Interface mutations in a nanobody against an HTH gntR-type domain-containing protein

A glutamate on a helix rich in acidic residues marks the site on the target, an HTH gntR-type domain-containing protein. Nothing here is measured: all structures and outcomes are computed predictions.

Target sequence: MKILISNTSNLAIYEQIIRQIKDAVIAKEIQEGEPLPSIRSLAKDLQISVITTKRAYEELEKEGLIYSVAGKGFYVAKQNTNMLKEKKIQILEEELGKLALEWKRAGLTKEDMTDYIEVLFEEL

Starting nanobody (VHH) sequence: EVQLVESGGGLVQAGGSLRLSCAASGFTSKLYTDYWYRQAPGKEREWVAAISNRGRTFYADSVKGRFTISRDNSKNTVYLQMNSLKPEDTAVYYCNVNLRYVGEPSENYWGQGTQVTVSS

Here is the predicted structure of the unmutated complex.
Amino acid sequence: MKILISNTSNLAIYEQIIRQIKDAVIAKEIQEGEPLPSIRSLAKDLQISVITTKRAYEELEKEGLIYSVAGKGFYVAKQNTNMLKEKKIQILEEELGKLALEWKRAGLTKEDMTDYIEVLFEEL
Amino acid sequence: EVQLVESGGGLVQAGGSLRLSCAASGFTSKLYTDYWYRQAPGKEREWVAAISNRGRTFYADSVKGRFTISRDNSKNTVYLQMNSLKPEDTAVYYCNVNLRYVGEPSENYWGQGTQVTVSS
């Protein structure tokens, strides 16, 4: 699992960490029972504060994606298939939003997009 | 400010029903998903159900067929209808909303929880 921090992103650093770990879990690049890097190790590798990294891990734990074991660190939690399906749909919606913003910036309309979507689904 | 207030918890016998409500205020995003989570004593918080702003629903296998999530947009309230309750459903139930924005960071808000206790 590789985490890349962008200083040009509009996401806070802890949100970038959350998103990338969540994406890795959803893609099954890391699976149930696998250990995550320690908070200190990840903070060192990314050259960011321990506080920022801890914030990211706490949010992931609140969503049930990871869990802590006292004295041992953090692990990928058991994933419900329906939860993973819901989170995959959220990722698709986010990517569509980014595309729609670029579409609008190019001077294209909602109607242009709708017409194109009709053609796309005929080819699928 | 965003506020989530759960209600409807209580003590019920196995086989009974409860309806939880989560009244939300202080947000206007059209890009959101509402959730119910639960946490039993000594266990990790567990995802239970989700409903998108478009009405698409998802359920954990352990509750599918027994629980129904719904949303009343006019009241900005999410419900969890819990039928055929079992002792293992005993937990504090939390509502959560994930608010998303195009090109902006998402936000998560949590309620304080409501206790559900199912006696055998």

Numbering is sequential along each chain, not by an antibody scheme. The glutamate, target E86, initially lies against binder Y35 in CDR1 and A50 and F58 in CDR2, while the framework and CDR3 meet surrounding patches. Each round mutates the working design, the best binder so far, and is compared with it.

Round 1 tests S52R/Y59I/R100Q. In CDR2, S52 has no stable partner and Y59 hydrogen-bonds through its backbone to target N82; R100 in CDR3 rests on target Q90 and salt-bridges E93. With these mutations, predicted binding goes up, and the variant becomes the working design. R52 bridges target E86 and E93, I59 keeps the backbone bond, and Q100 bonds to the backbone of target Q90. Binder Y37 also gains a hydrogen bond to target K87. Pairing one arginine with two carboxylates plausibly helps, although no mutation is isolated.

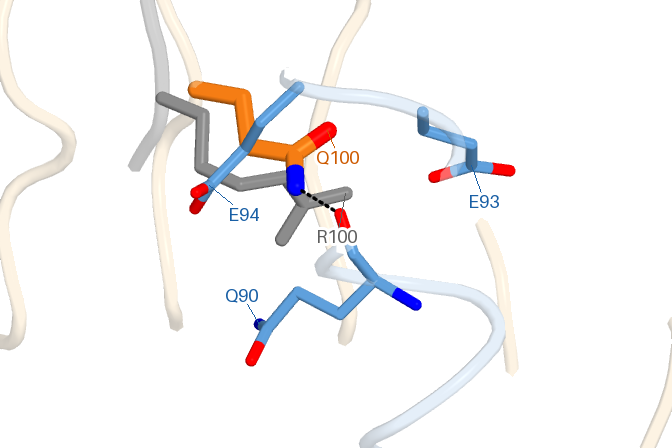
R100Q, with the old side chain gray, the new one orange, and target Q90, E93 and E94 blue. Each close-up shows one of several predicted models, with close polar atoms joined by dashes; the discussion ignores those that don't recur across predictions.

Round 2 tests Y35K/R52N/F58N. Besides the bridging R52, it replaces Y35, which hydrogen-bonds to target E86 and Q90, and F58, which covers target K85, E86 and I89. The variant is predicted to bind far worse. It cannot be placed reliably, perhaps because three partners of target E86 change at once.

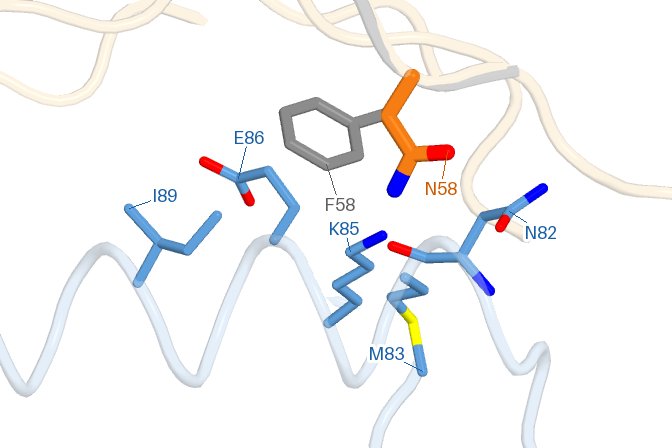
F58N overlaid on the earlier pose, with target N82, M83, K85, E86 and I89.

Round 3, R52Y/F58G/P105R, changes the same CDR2 pair and CDR3 residue P105, which leans on target E15. Applied to the working design, it strongly disfavors predicted binding. No dependable pose emerges. Tyrosine lacks arginine's charge and glycine has no ring to pack, either of which could matter.

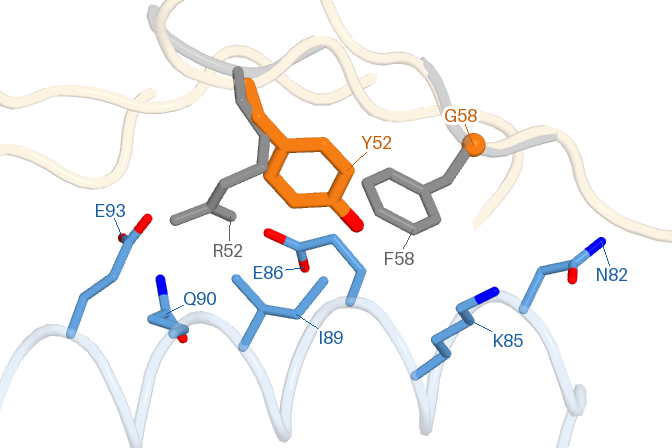
R52Y/F58G overlaid on the earlier pose, near target E86, I89 and E93.

Round 4, R52L/N98I, replaces the bridging arginine and a CDR3 asparagine that hydrogen-bonds to target Q90. With both in place, the binder is expected to underperform the working design by far. L52 retains the arginine's packing on target I89, while I98 only grazes target E63 and Q90. Hydrophobic contact seems a poor substitute for the lost polar bonds.

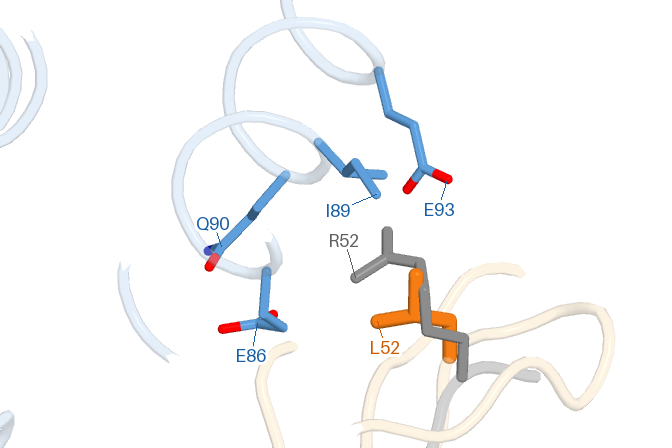
R52L with target E86, I89, Q90 and E93.

Round 5, R52I/F58L, puts aliphatic side chains at the two CDR2 positions touching both E86 and I89 of the target. Predicted binding drops steeply. The binder's placement is uncertain, so lost charge and ring packing are only a tentative explanation.

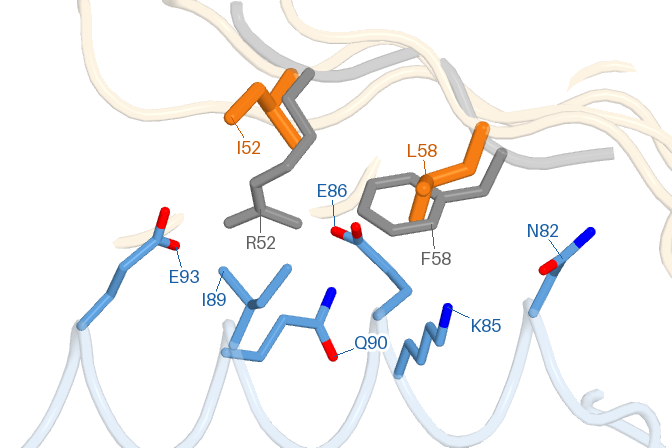
R52I/F58L near target K85, E86, I89 and E93.

Round 6 tests T33S/E104P. T33 in CDR1 brushes target E86, and E104 in CDR3 has no lasting contact. The variant is predicted to bind about as well and is not kept. Neither new residue engages the target steadily, which probably explains the tolerance.

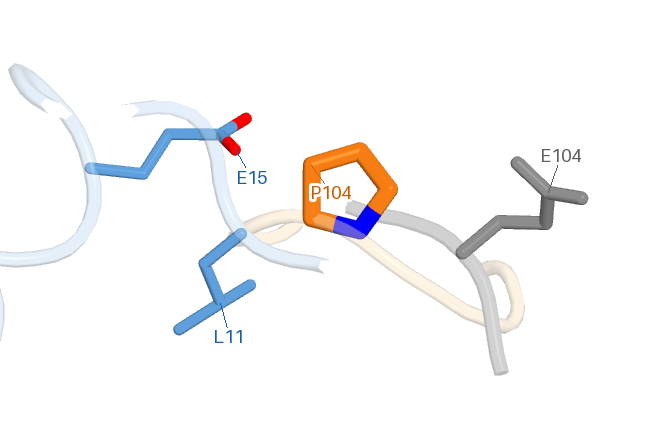
E104P with target L11 and E15, the old binder overlaid on the new pose.

Round 7, T33V/F58R, changes that lightly touching threonine and the ring over target K85, E86 and I89. In the model, the pair heavily disfavors binding. V33 skims target E93, and R58 salt-bridges target E86 but sits near the positive K85. The binder shifts, losing framework contacts with target E63, Y67 and K87. Repulsion and displacement may outweigh the new bridge.

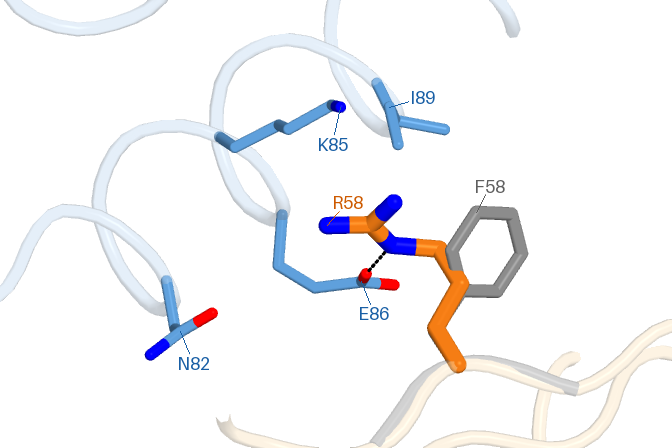
F58R near target K85, E86 and I89, the old binder overlaid on the new pose.

Round 8, T33N/R52W/F58W, alters three neighbors of target E86. So mutated, the binder is predicted to fall far short of the working design. No trustworthy pose is found; two tryptophans might crowd the helix, and neither supplies a positive charge.

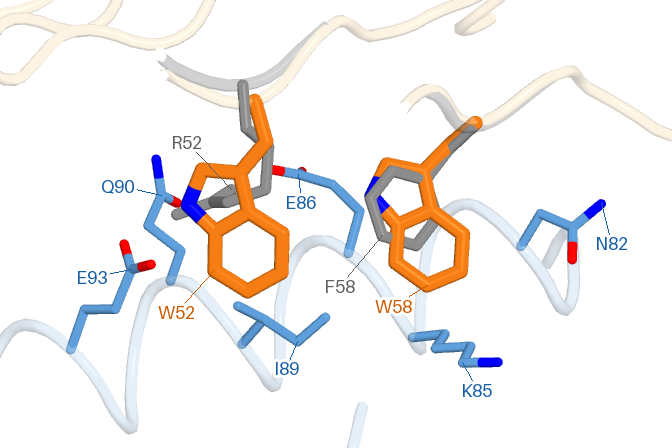
R52W/F58W overlaid on the earlier pose, near target E86, I89 and E93.

Round 9 tests K30R/I59Y. K30 in CDR1 has no regular partner, and I59 holds target N82 by its backbone. Predicted binding stays about level, and the working design stands. R30 remains unengaged and Y59 makes the same bond, which apparently accommodates either side chain.

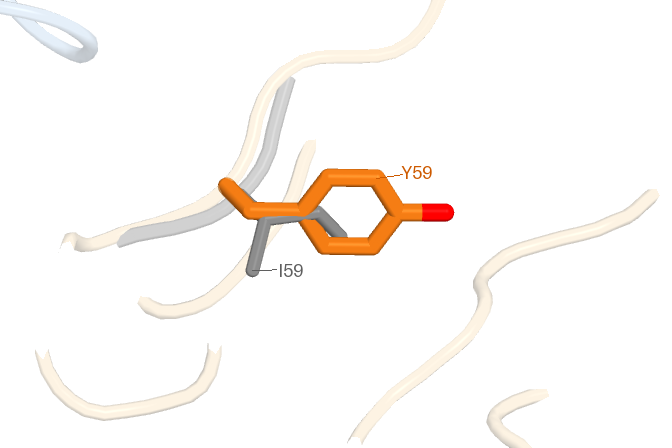
I59Y, with no target residue near enough to draw.

Round 10, T33I/R52I/S106L, replaces the bridging arginine and two marginal contacts, T33 with target E86 and S106 in CDR3 with target E94. The combination sharply disfavors computed binding. Its pose is unresolved, but the result fits a need for the arginine's salt bridges.

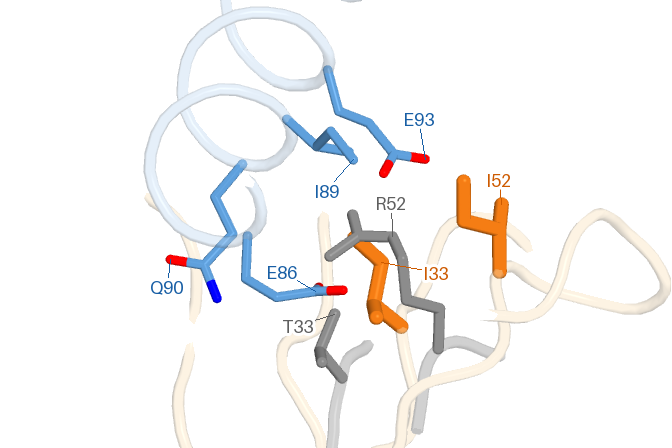
T33I/R52I with target E86, I89, Q90 and E93.

Round 11, F58L/P105K, exchanges the ring on target K85, E86 and I89 and the proline on target E15. With these in place, the modelled binder trails the working design by a wide margin. L58 scarcely reaches target E86, and K105 just brushes target E94. The pose moves, shedding the same framework contacts as in round 7. Lost packing at either position may unseat the binder even with R52 present.

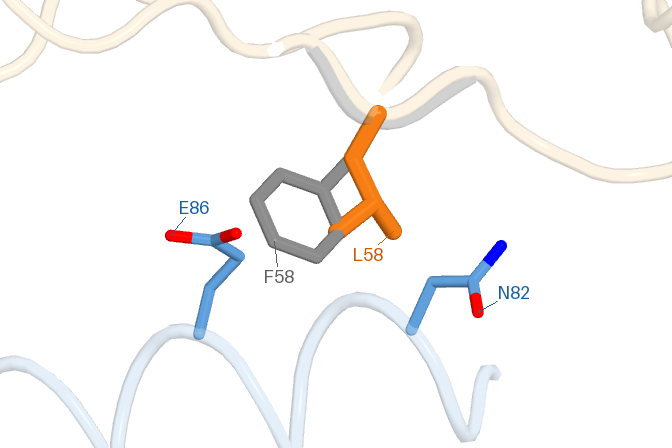
F58L with target N82 and E86, the old binder overlaid on the new pose.

Round 12, T33R/E104G, revisits the threonine grazing target E86 and the unengaged CDR3 glutamate. Predicted binding rises, and both mutations enter the working design. R33 lies on target Q90 and salt-bridges E93, while G104 lightly touches target N10 and L11. Binder W47 and Q100 gain packing on target E86 and E94 respectively, though binder N98 loses its hydrogen bond. The added bridge and the removal of a negative charge may both suit this acidic surface.

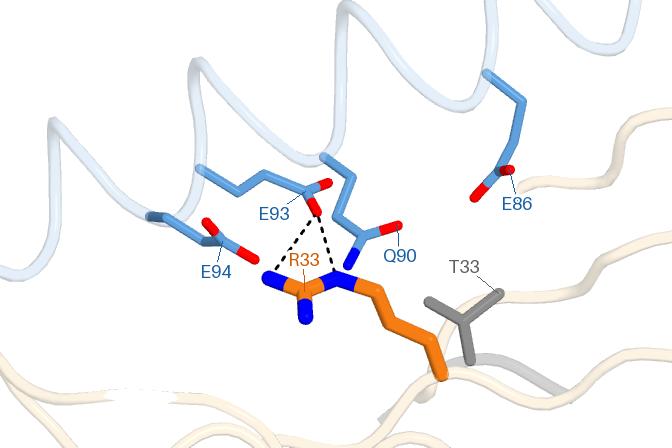
T33R with target E86, Q90, E93 and E94.

Round 13 tests R33G/Y35H/G103A. R33 holds target Q90 and E93, Y35 bonds to target E86 and Q90, and G103 in CDR3 skims target N10, G97, K98 and L101. The variant is predicted to bind worse. G33 has no stable contact, H35 bonds only to target E86, and A103 grazes target L101. The missing salt bridge and hydrogen bond probably share responsibility.

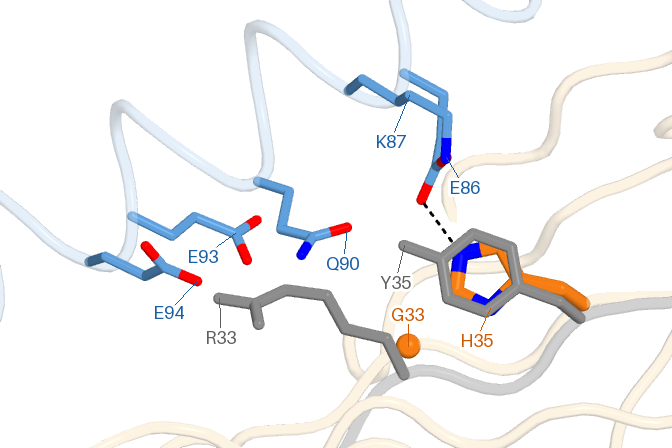
R33G/Y35H near target E86, Q90 and E93.

Round 14, F58N/I59N/N108H, changes the ring on target E86 and I89, its neighbor bonded to target N82, and a CDR3 asparagine bonded to target E63. Applied together, they greatly disfavor predicted binding. N58 bonds to the backbone of target N82 and N59 keeps its own backbone bond, but H108 finds no steady partner. Binder Y35 and Y37 lose their bonds to target Q90 and K87. New hydrogen bonds, including some from CDR3, apparently cannot compensate.

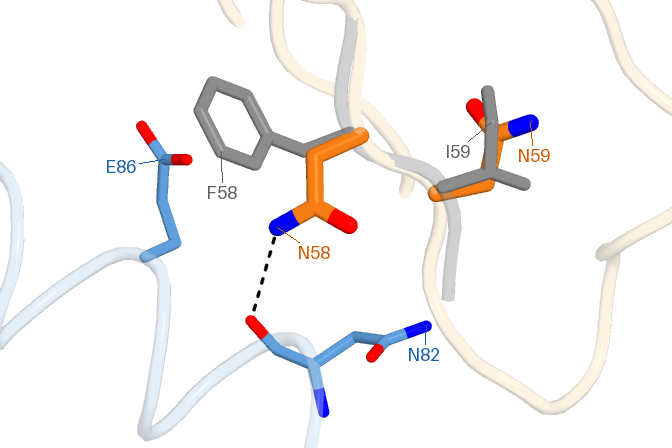
F58N/I59N with target N82 and E86, the old binder overlaid on the new pose.

Round 15 tests Y35N/Q100N/G104Y. Y35 spans target E86 and Q90, Q100 rests on target E94, and G104 brushes target N10 and L11. With all three replaced, the binder is expected to lag far behind the working design. N35 hardly reaches target E86, N100 only grazes target E93 and E94, and Y104 makes no lasting contact. The asparagines are likely too short.

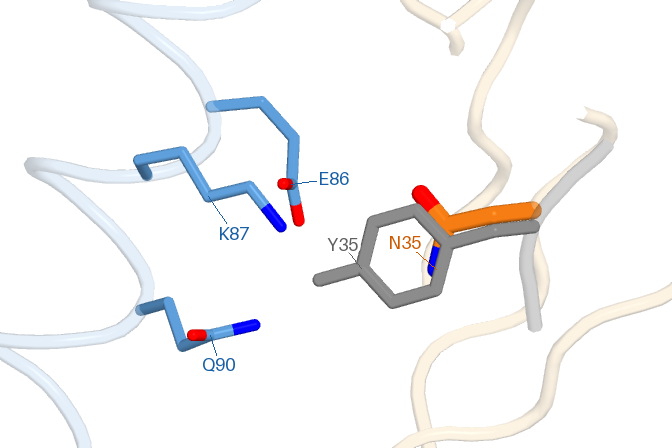
Y35N with target E86, K87 and Q90.

Round 16, R33V/I59Y, replaces the arginine on target Q90 and E93 and the isoleucine bonded to target N82. Predicted binding goes down. V33 merely brushes target E86 and Q90, while Y59 preserves the backbone bond. Since I59Y is tolerated in round 9, losing R33 is the likelier cause.

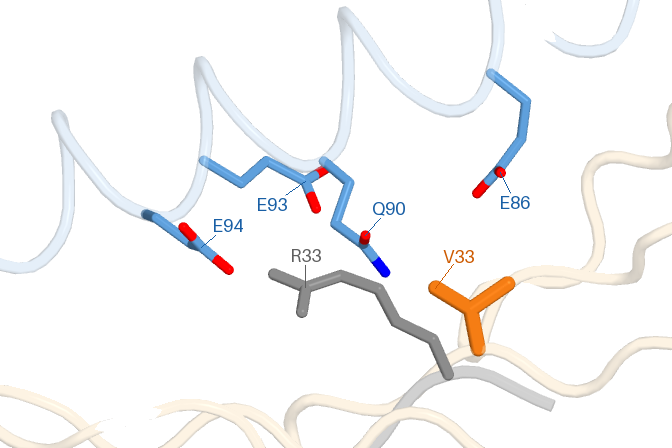
R33V with target E86, Q90, E93 and E94.

The best design overall comes from round 12 and carries T33R/S52R/Y59I/R100Q/E104G. It is predicted to bind far better than the starting nanobody, with a confidently modelled interface.

Final sequence: EVQLVESGGGLVQAGGSLRLSCAASGFTSKLYRDYWYRQAPGKEREWVAAIRNRGRTFIADSVKGRFTISRDNSKNTVYLQMNSLKPEDTAVYYCNVNLQYVGGPSENYWGQGTQVTVSS

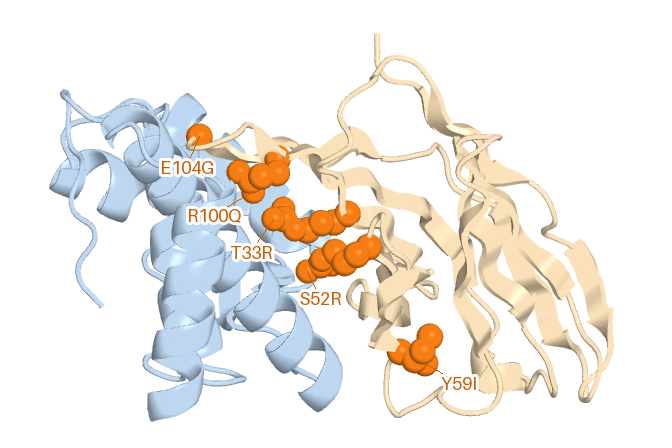
The final complex, with the target pale blue, the binder pale orange and side chains differing from the start as orange spheres.

The predictions favor a binder built around target E86, Q90 and E93. They favor long, positive arginines at binder positions 33 and 52 to meet the glutamates, a tyrosine at 35 to bond to target E86 and Q90, and a phenylalanine at 58 to cover target E86 and I89. Binder Y37, E44, W47, D61 and N108 provide supporting contacts, while position 59 works through its backbone and accepts isoleucine or tyrosine.

They disfavor uncharged replacements for either arginine, shorter side chains at 35, and giving up F58, including for a positive residue beside target K85. Because every round combines mutations, these preferences for individual positions remain inferences.